# Mutations in a minibinder against a Leclercia VOC family protein

The target was a VOC family protein from Leclercia, or possibly one domain of it.

Target sequence: MKKTDCHGCAFRIESQTVPQAHVSLGGVRAGESSFLKENKMMAVTTGVQHIGLAVSKLEESAAFFTRILGWEEVKRREDYPAIFVRDNALTITLWKTQTDDPVEFNRKTNVGLHHLALRVENKADLFQLLEVLKANQIEIEFEPTVIREGPSMHMMCYDPSGIRIEFYYPGQG

Starting minibinder: QKPSLSDPEDRPRGRALLEQYLRVYRELQASGSANGITLAETVEAVINRLARRYGDKAAARRFVDEVLAE

A model of the two together, with the target as the first chain:
């Protein structure tokens, strides 16, 4: 049995049974205000607080974010172990797999993450990043290419633990 | 305390970033790439990255202009 000591992660969000009281909420359509349509359409969430990734090569995966992508290591746990990395907008929490023979990442057979897309601000960032990824022997699935008719462009690679990472330029006009 | 492009350690980092982007740009031009990246877009990308790191886009632009004028 594995002990989880993470901060603000899945440990604090144990599986909790959803009370059957939510079934009665489905029957309250008549009581909702139809006058505030914008409020009915508003998302409850305001963004991603963090994404937790299980990684087989903890130090190498952390270095991928820090040394290649220029992210900052903001926390390290020795007991799991885990390493937390952050850019301006996103924290990724990296958690070492708890076995020496982990199941590999496989978007076609494993329920879970298909890929993680990280935005870049300028198209030139993709080509500079391509050079850095090649120089560090990162496995590249495909190099920068236009998405459909553009202006969006993307590329795809795998981090050292085999997690599928996309870099995405959304286009500026 | 806060990083600055005026600091002796940070000016070489900013220069290296610009040189790296320009090298990639020139390689794309030499290969005949059809991706349409211009020199101006390459320079602006560097300015934007420096602005994110140092928190001052005007200073980042002045720095890049100075290096390009050398």
């Amino acid at each position: 049995m594995k002990k989880t000591d993470c901060h603000g992660c899945a440990f604090r969000i144990e599986s909790q049974t959803v009370p059957q009281a939510h079934v009665s909420l489905g029957g309250v359509r008549a009581g909702e205000s139809s006058f505030l349509k914008e409020n009915k359409m508003m998302a409850v969430t305001t963004g991603v607080q963090h994404i937790g990734l299980a990684v087989s090569k903890l130090e190498e995966s952390a270095a991928f974010f820090t040394r290649i992508l220029g992210w900052e290591e903001v926390k390290r746990r020795e007991d799991y172990p885990a390493i937390f990395v952050r850019d301006n907008a996103l924290t990724i929490t990296l958690w070492k797999t708890q076995t020496d023979d982990p199941v590999e990442f496989n978007r076609k057979t494993n329920v879970g993450l298909h890929h993680l897309a990280l935005r870049v601000e300028n198209k030139a960032d993709l080509f500079q990043l391509l050079e850095v990824l090649k120089a560090n022997q990162i496995e590249i699935e495909f190099e920068p290419t236009v998405i459909r008719e553009g202006p969006s462009m993307h590329m795809m690679c795998y981090d050292p633990s085999g997690i599928r990472i996309e870099f995405y330029y959304p286009g500026q006009g | 305390q806060k990083p600055s492009l005026s600091d002796p350690e940070d000016r070489p980092r900013g220069r290296a970033l610009l040189e790296q982007y320009l090298r990639v740009y020139r390689e794309l031009q030499a290969s005949g790439s059809a991706n349409g990246i211009t020199l101006a877009e390459t320079v602006e990308a560097v300015i934007n990255r420096l602005a994110r790191r140092y928190g001052d886009k005007a200073a980042a632009r002045r720095f890049v202009d100075e290096v390009l004028a050398e």

Each effect reported here rests on the scoring of a predicted interface, so structures and outcomes alike were computed, not measured.

## Ile37Thr and Ala45Gly

The binder's Ile37, in a loop, lay against target Lys123, Ala124 and Phe127, while Ala45, in its third helix, touched target Asn122. With threonine and glycine in their places, the mutant ranked lower than the starting design.

Thr37 kept all three partners, Gly45 only grazed Asn122 and Asp125, and binder Glu41 gained a salt bridge to Lys123. Both mutations removed nonpolar surface, and glycine can loosen a helix, so either could have been responsible.

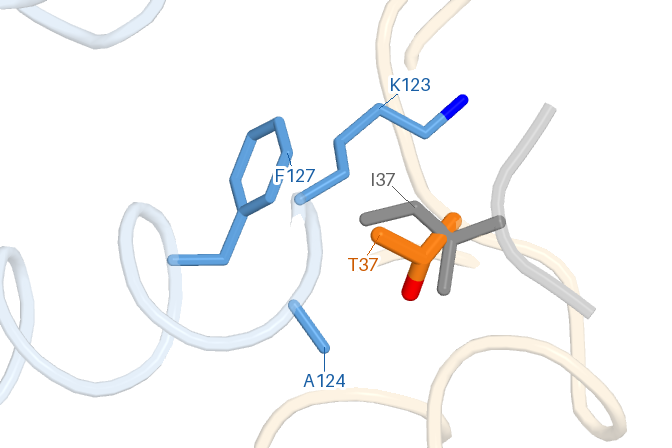
Ile37Thr beside target Lys123, Ala124 and Phe127, with the old side chain gray, the new one orange and target residues blue. Here and below, any dashes link polar atoms that lie close in one sampled model; the text follows the consensus of the predictions, so the two can differ.

## Ile37Glu and Asn48Val

Ile37 was next replaced by glutamate, and Asn48 by valine. In the third helix, Asn48 had rested on target Glu121 and hydrogen-bonded to target Asn122. Predicted binding was far weaker.

The model could not place this mutant reliably. A charge beside the target's Phe127 ring would plausibly be costly, and valine cannot form asparagine's side-chain hydrogen bonds, but the two effects were not separated.

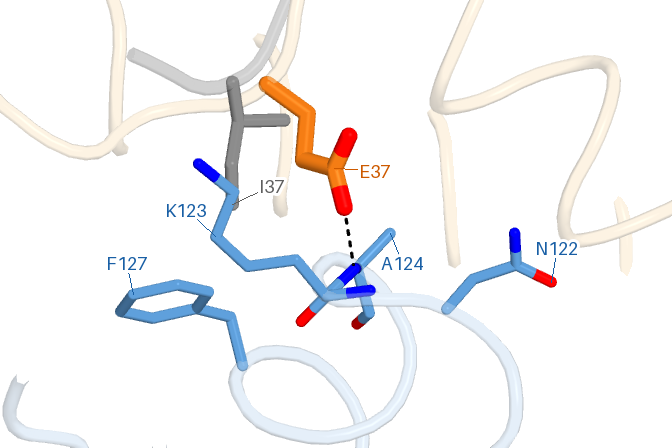
Ile37Glu with target Asn122, Lys123, Ala124 and Phe127.

## Tyr21Ser and Ala45Val

Tyr21, in the binder's first helix, contacted target Ala124, Asp125 and Gln128 and hydrogen-bonded to Asp125. It became serine, while Ala45, next to target Asn122, became valine. The pair was far inferior by the score.

No dependable binding mode emerged. Serine probably could not reach as far as tyrosine, and valine may have crowded Asn122, though neither was tested alone.

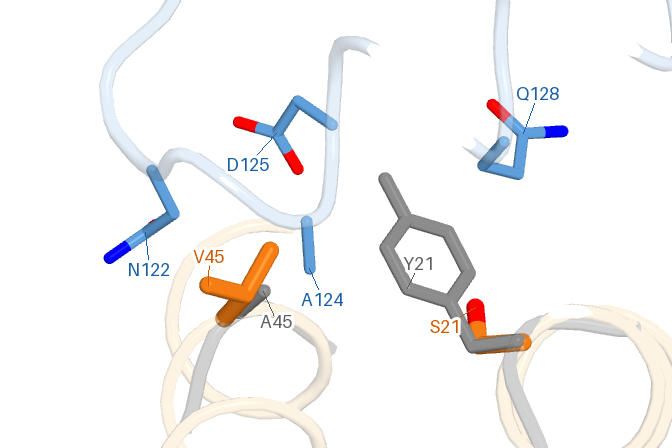
Tyr21Ser and Ala45Val, laid onto the earlier design's pose, with target Asn122, Ala124, Asp125 and Gln128.

## Val24Leu

Val24, in the first helix, sat against Phe127, Gln128 and Glu131 of a target helix. Leucine here ranked far lower than the starting design.

Leu24 touched the same residues, but binder Gln20 lost its hydrogen bond to Gln128, and Tyr21 no longer rested on target Asp125. The longer side chain may have shifted how the helices met.

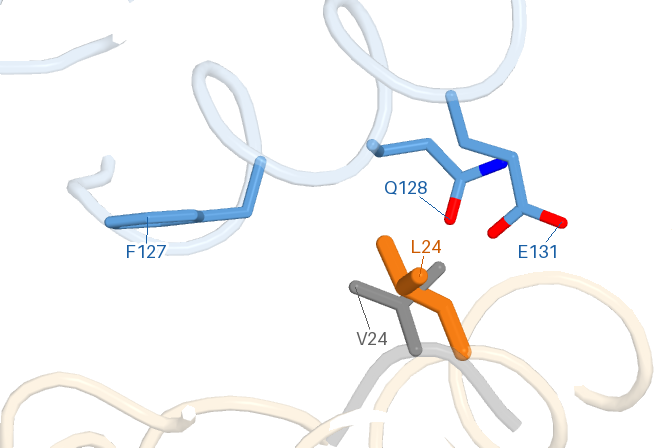
Val24Leu with target Phe127, Gln128 and Glu131.

## Ala40Glu

Ala40, in the third helix, had no consistent contact with the target. Glutamate made predicted binding stronger, and this mutant became the current lead.

Glu40 had no regular partner either, so the contacts did not explain the gain. An effect on the binder's own helix was one possibility.

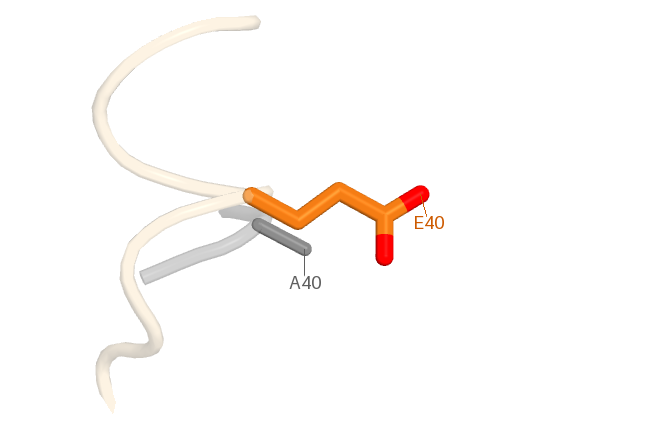
Ala40Glu, with no target residue near enough to draw.

## Asn48Asp

In the current lead, Asn48 hydrogen-bonded to both Glu121 and Asn122 of the target. Aspartate, similar in shape but negatively charged, proved inferior by the score.

Asp48 kept the bond to Asn122 but lost the one to Glu121, whose like charge probably repelled it. Elsewhere, binder Asn35 lost a backbone hydrogen bond to target Lys123, and binder Arg52 gained contact with target Asn88.

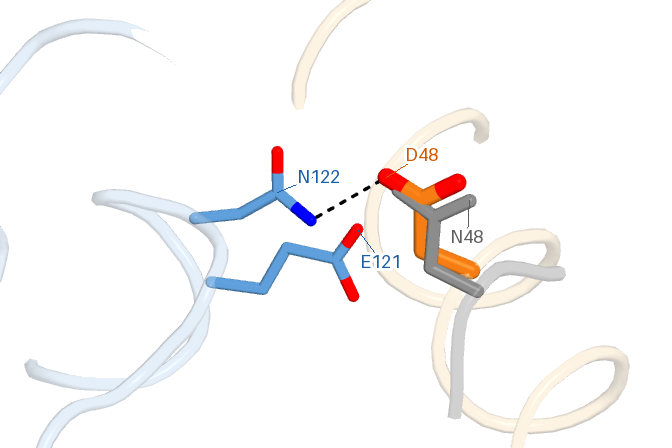
Asn48Asp with target Glu121 and Asn122.

## Val24Phe

Val24, which touched target Phe127 and Glu131 in the current lead, was changed to phenylalanine. Predicted binding became much weaker.

The ring met target Ala124, Phe127 and Gln128 instead, and binder Asn48 lost its hydrogen bond to target Glu121. As with leucine, the site appeared to accommodate a longer side chain poorly.

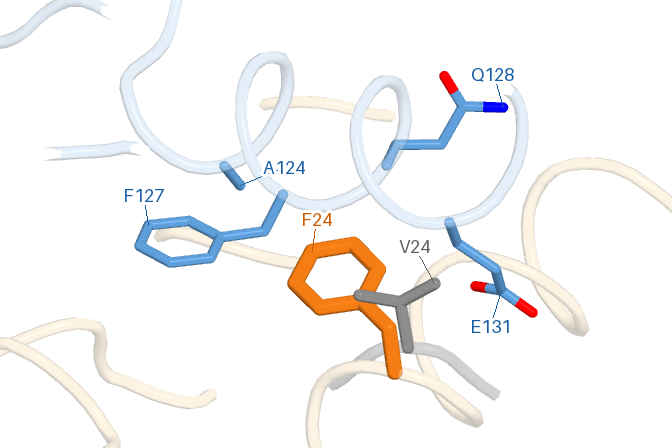
Val24Phe with target Ala124, Phe127, Gln128 and Glu131.

## Val24Ile

The same valine, between target Phe127 and Glu131, was replaced by isoleucine. The mutant ranked about level with the current lead and was not kept.

Ile24 contacted Gln128 and Glu131. Binder Tyr21 exchanged its packing on target Ala124 and Asp125 for a backbone hydrogen bond with Gln128, and Asn35 lost its bond to target Lys123. Isoleucine is as large as leucine but branches at the beta carbon like valine, which suggested that shape mattered more than size alone.

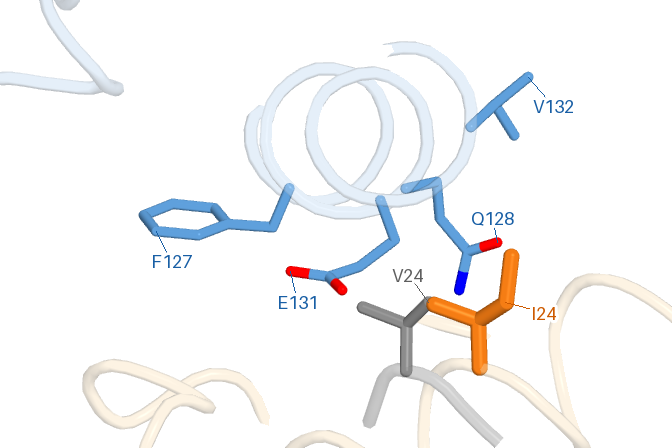
Val24Ile with target Phe127, Gln128, Glu131 and Val132.

## Gln20Arg

Gln20, in the first helix, hydrogen-bonded to target Gln128. Arginine left predicted binding essentially unchanged, and glutamine stayed.

Arg20 only brushed Gln128. The hydrogen bond apparently contributed little, as is common for polar contacts that compete with water.

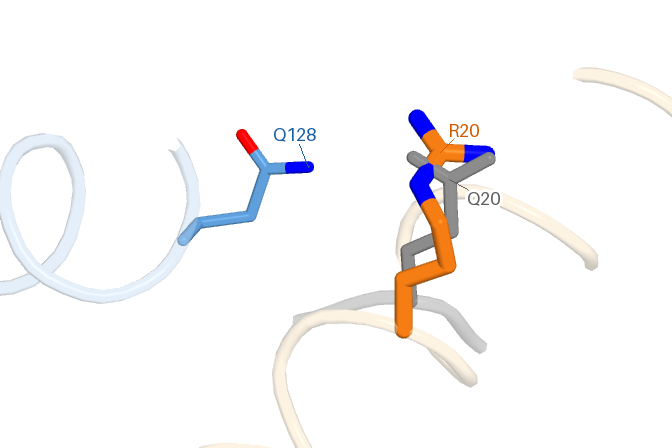
Gln20Arg with target Gln128.

## Asn35Lys

Asn35, in the binder's second helix, made a backbone hydrogen bond with target Lys123 and touched Phe127 and Met153. The lysine mutant was comparable by the score and was not adopted.

Lys35 retained only the Phe127 contact, perhaps through its hydrocarbon stem. The other two interactions seemed dispensable in this setting.

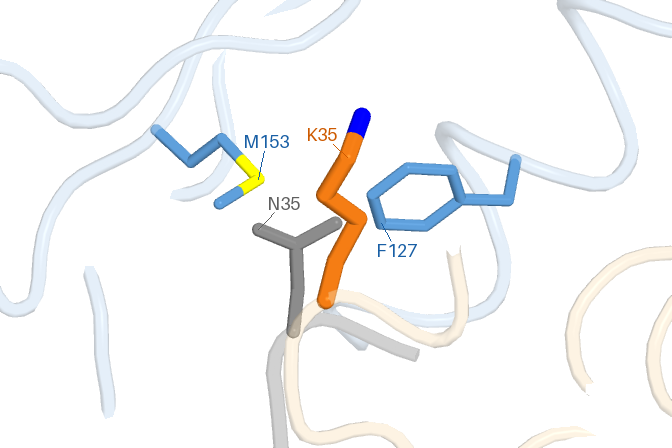
Asn35Lys with target Phe127 and Met153.

## Arg52Ile

Arg52, in the third helix, formed a salt bridge with target Glu121. With isoleucine, the design ranked lower.

Ile52 lay against target Asn88 and Glu121 but could not pair with the charge, a likely reason for the decline. The first helix also changed its contacts: Gln20 lost its bond to target Gln128, while Tyr21 gained a backbone bond there and stopped packing on Ala124 and Asp125.

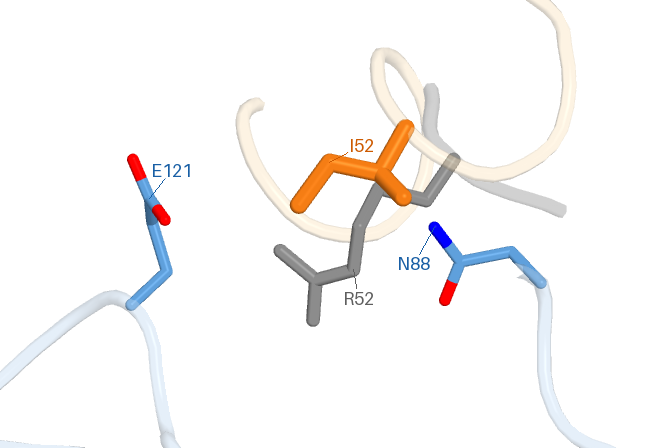
Arg52Ile with target Asn88 and Glu121.

## Ser4Leu and Gly32Tyr

Neither Ser4, in a loop near the binder's N-terminus, nor Gly32, in its second helix, had a lasting target contact. Introducing leucine and tyrosine gave a mutant that was superior by the score, and both were carried into the new current lead.

Tyr32 settled against target Phe127, while Leu4 found no steady partner. Binder Leu28 gained contact with target Glu131, and Val24 lost contact with Phe127. Aromatic packing was a plausible source of the gain, but it was not isolated from Ser4Leu.

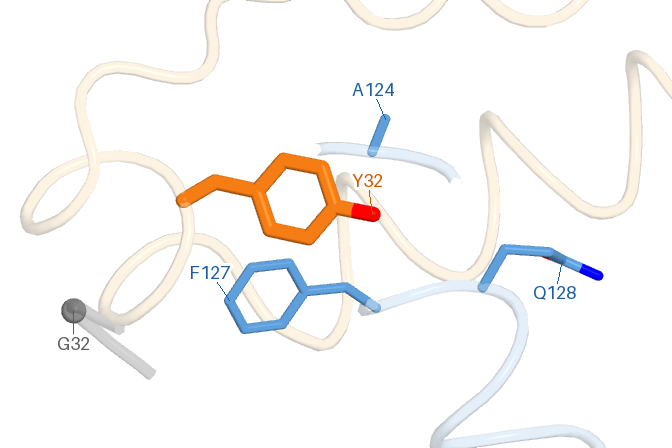
Gly32Tyr, with the old binder laid onto the new pose, beside target Ala124, Phe127 and Gln128.

## Leu28Lys

Leu28, in the loop after the first helix, touched target Phe127 and Glu131. Lysine ranked higher, and the mutant took over as the current lead.

Lys28 left Phe127 but lay along Glu131 and formed a salt bridge with it. Binder Glu27 also ceased to sit near that like charge. Better charge pairing probably outweighed the loss of Tyr21's contact with target Ala124 and Asn48's hydrogen bond to target Glu121.

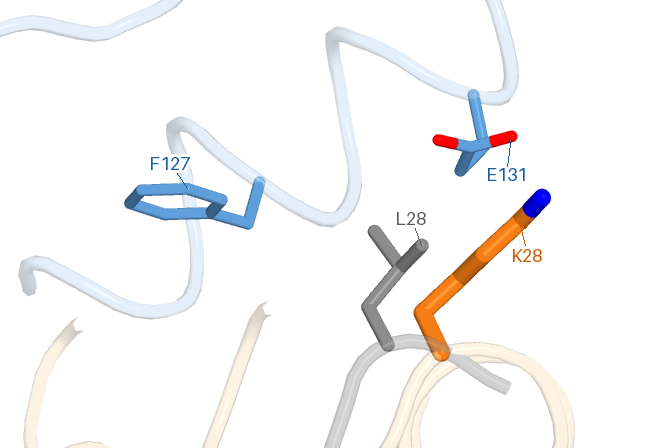
Leu28Lys with target Phe127 and Glu131.

## Glu44Arg

Glu44, in the third helix, made only glancing contact with target Asn122. Reversing its charge with arginine made no appreciable difference to the ranking, and glutamate was retained.

Arg44 had no persistent target contact, so the position probably lay too far out for its charge to matter.

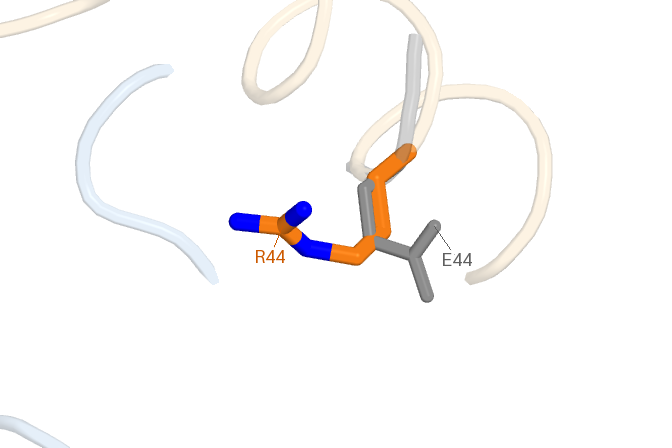
Glu44Arg, with no target residue within drawing distance.

## Asn35Arg

Asn35, still touching target Phe127 and bonded through the backbone to Lys123, was changed to arginine. Predicted binding was weaker than for the current lead.

Arg35 preserved both interactions, and binder Arg53 gained a salt bridge to target Glu72, but the bridge from Lys28 to target Glu131 disappeared. Since lysine had been tolerated at position 35 in an earlier lead, this indirect loss was a likelier cause than positive charge itself.

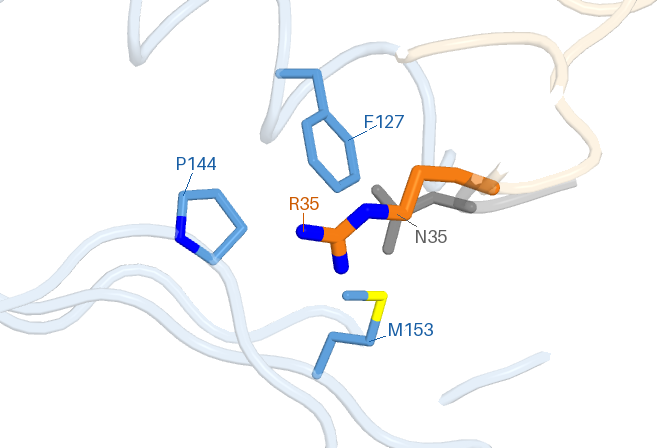
Asn35Arg with target Phe127, Pro144 and Met153.

## What the predictions favored

The best design carried Ser4Leu, Leu28Lys, Gly32Tyr and Ala40Glu. It ranked far higher than the starting design, and its interface was predicted with confidence.

Final sequence: QKPLLSDPEDRPRGRALLEQYLRVYREKQASYSANGITLEETVEAVINRLARRYGDKAAARRFVDEVLAE

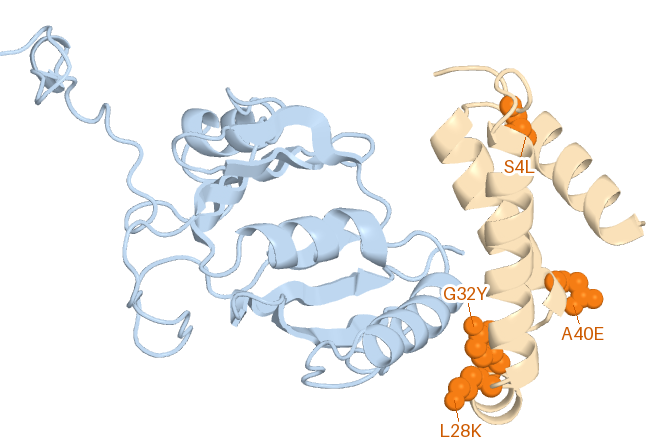
The final complex, with the target pale blue, the binder pale orange and side chains that differ from the start as orange spheres.

The predictions favored covering target Phe127 with the binder's Tyr32, Asn35 and Ile37, and pairing the target's two flanking glutamates with positive side chains: Lys28 for Glu131 and Arg52 for Glu121. Binder position 24 suited a beta-branched residue, valine or isoleucine, and position 48 a neutral hydrogen-bonding amide. Tyr21, bonded to target Asp125, and the small Ala45 beside target Asn122 appeared worth keeping, although they, like Ile37, were changed only in paired mutations. Positions 20 and 44 tolerated arginine, and Glu40 helped without an evident contact.

The predictions disfavored leucine or phenylalanine at binder position 24, a negative charge at 48, isoleucine in place of Arg52, and arginine at 35. Less certainly, they also argued against a polar or charged replacement for Ile37.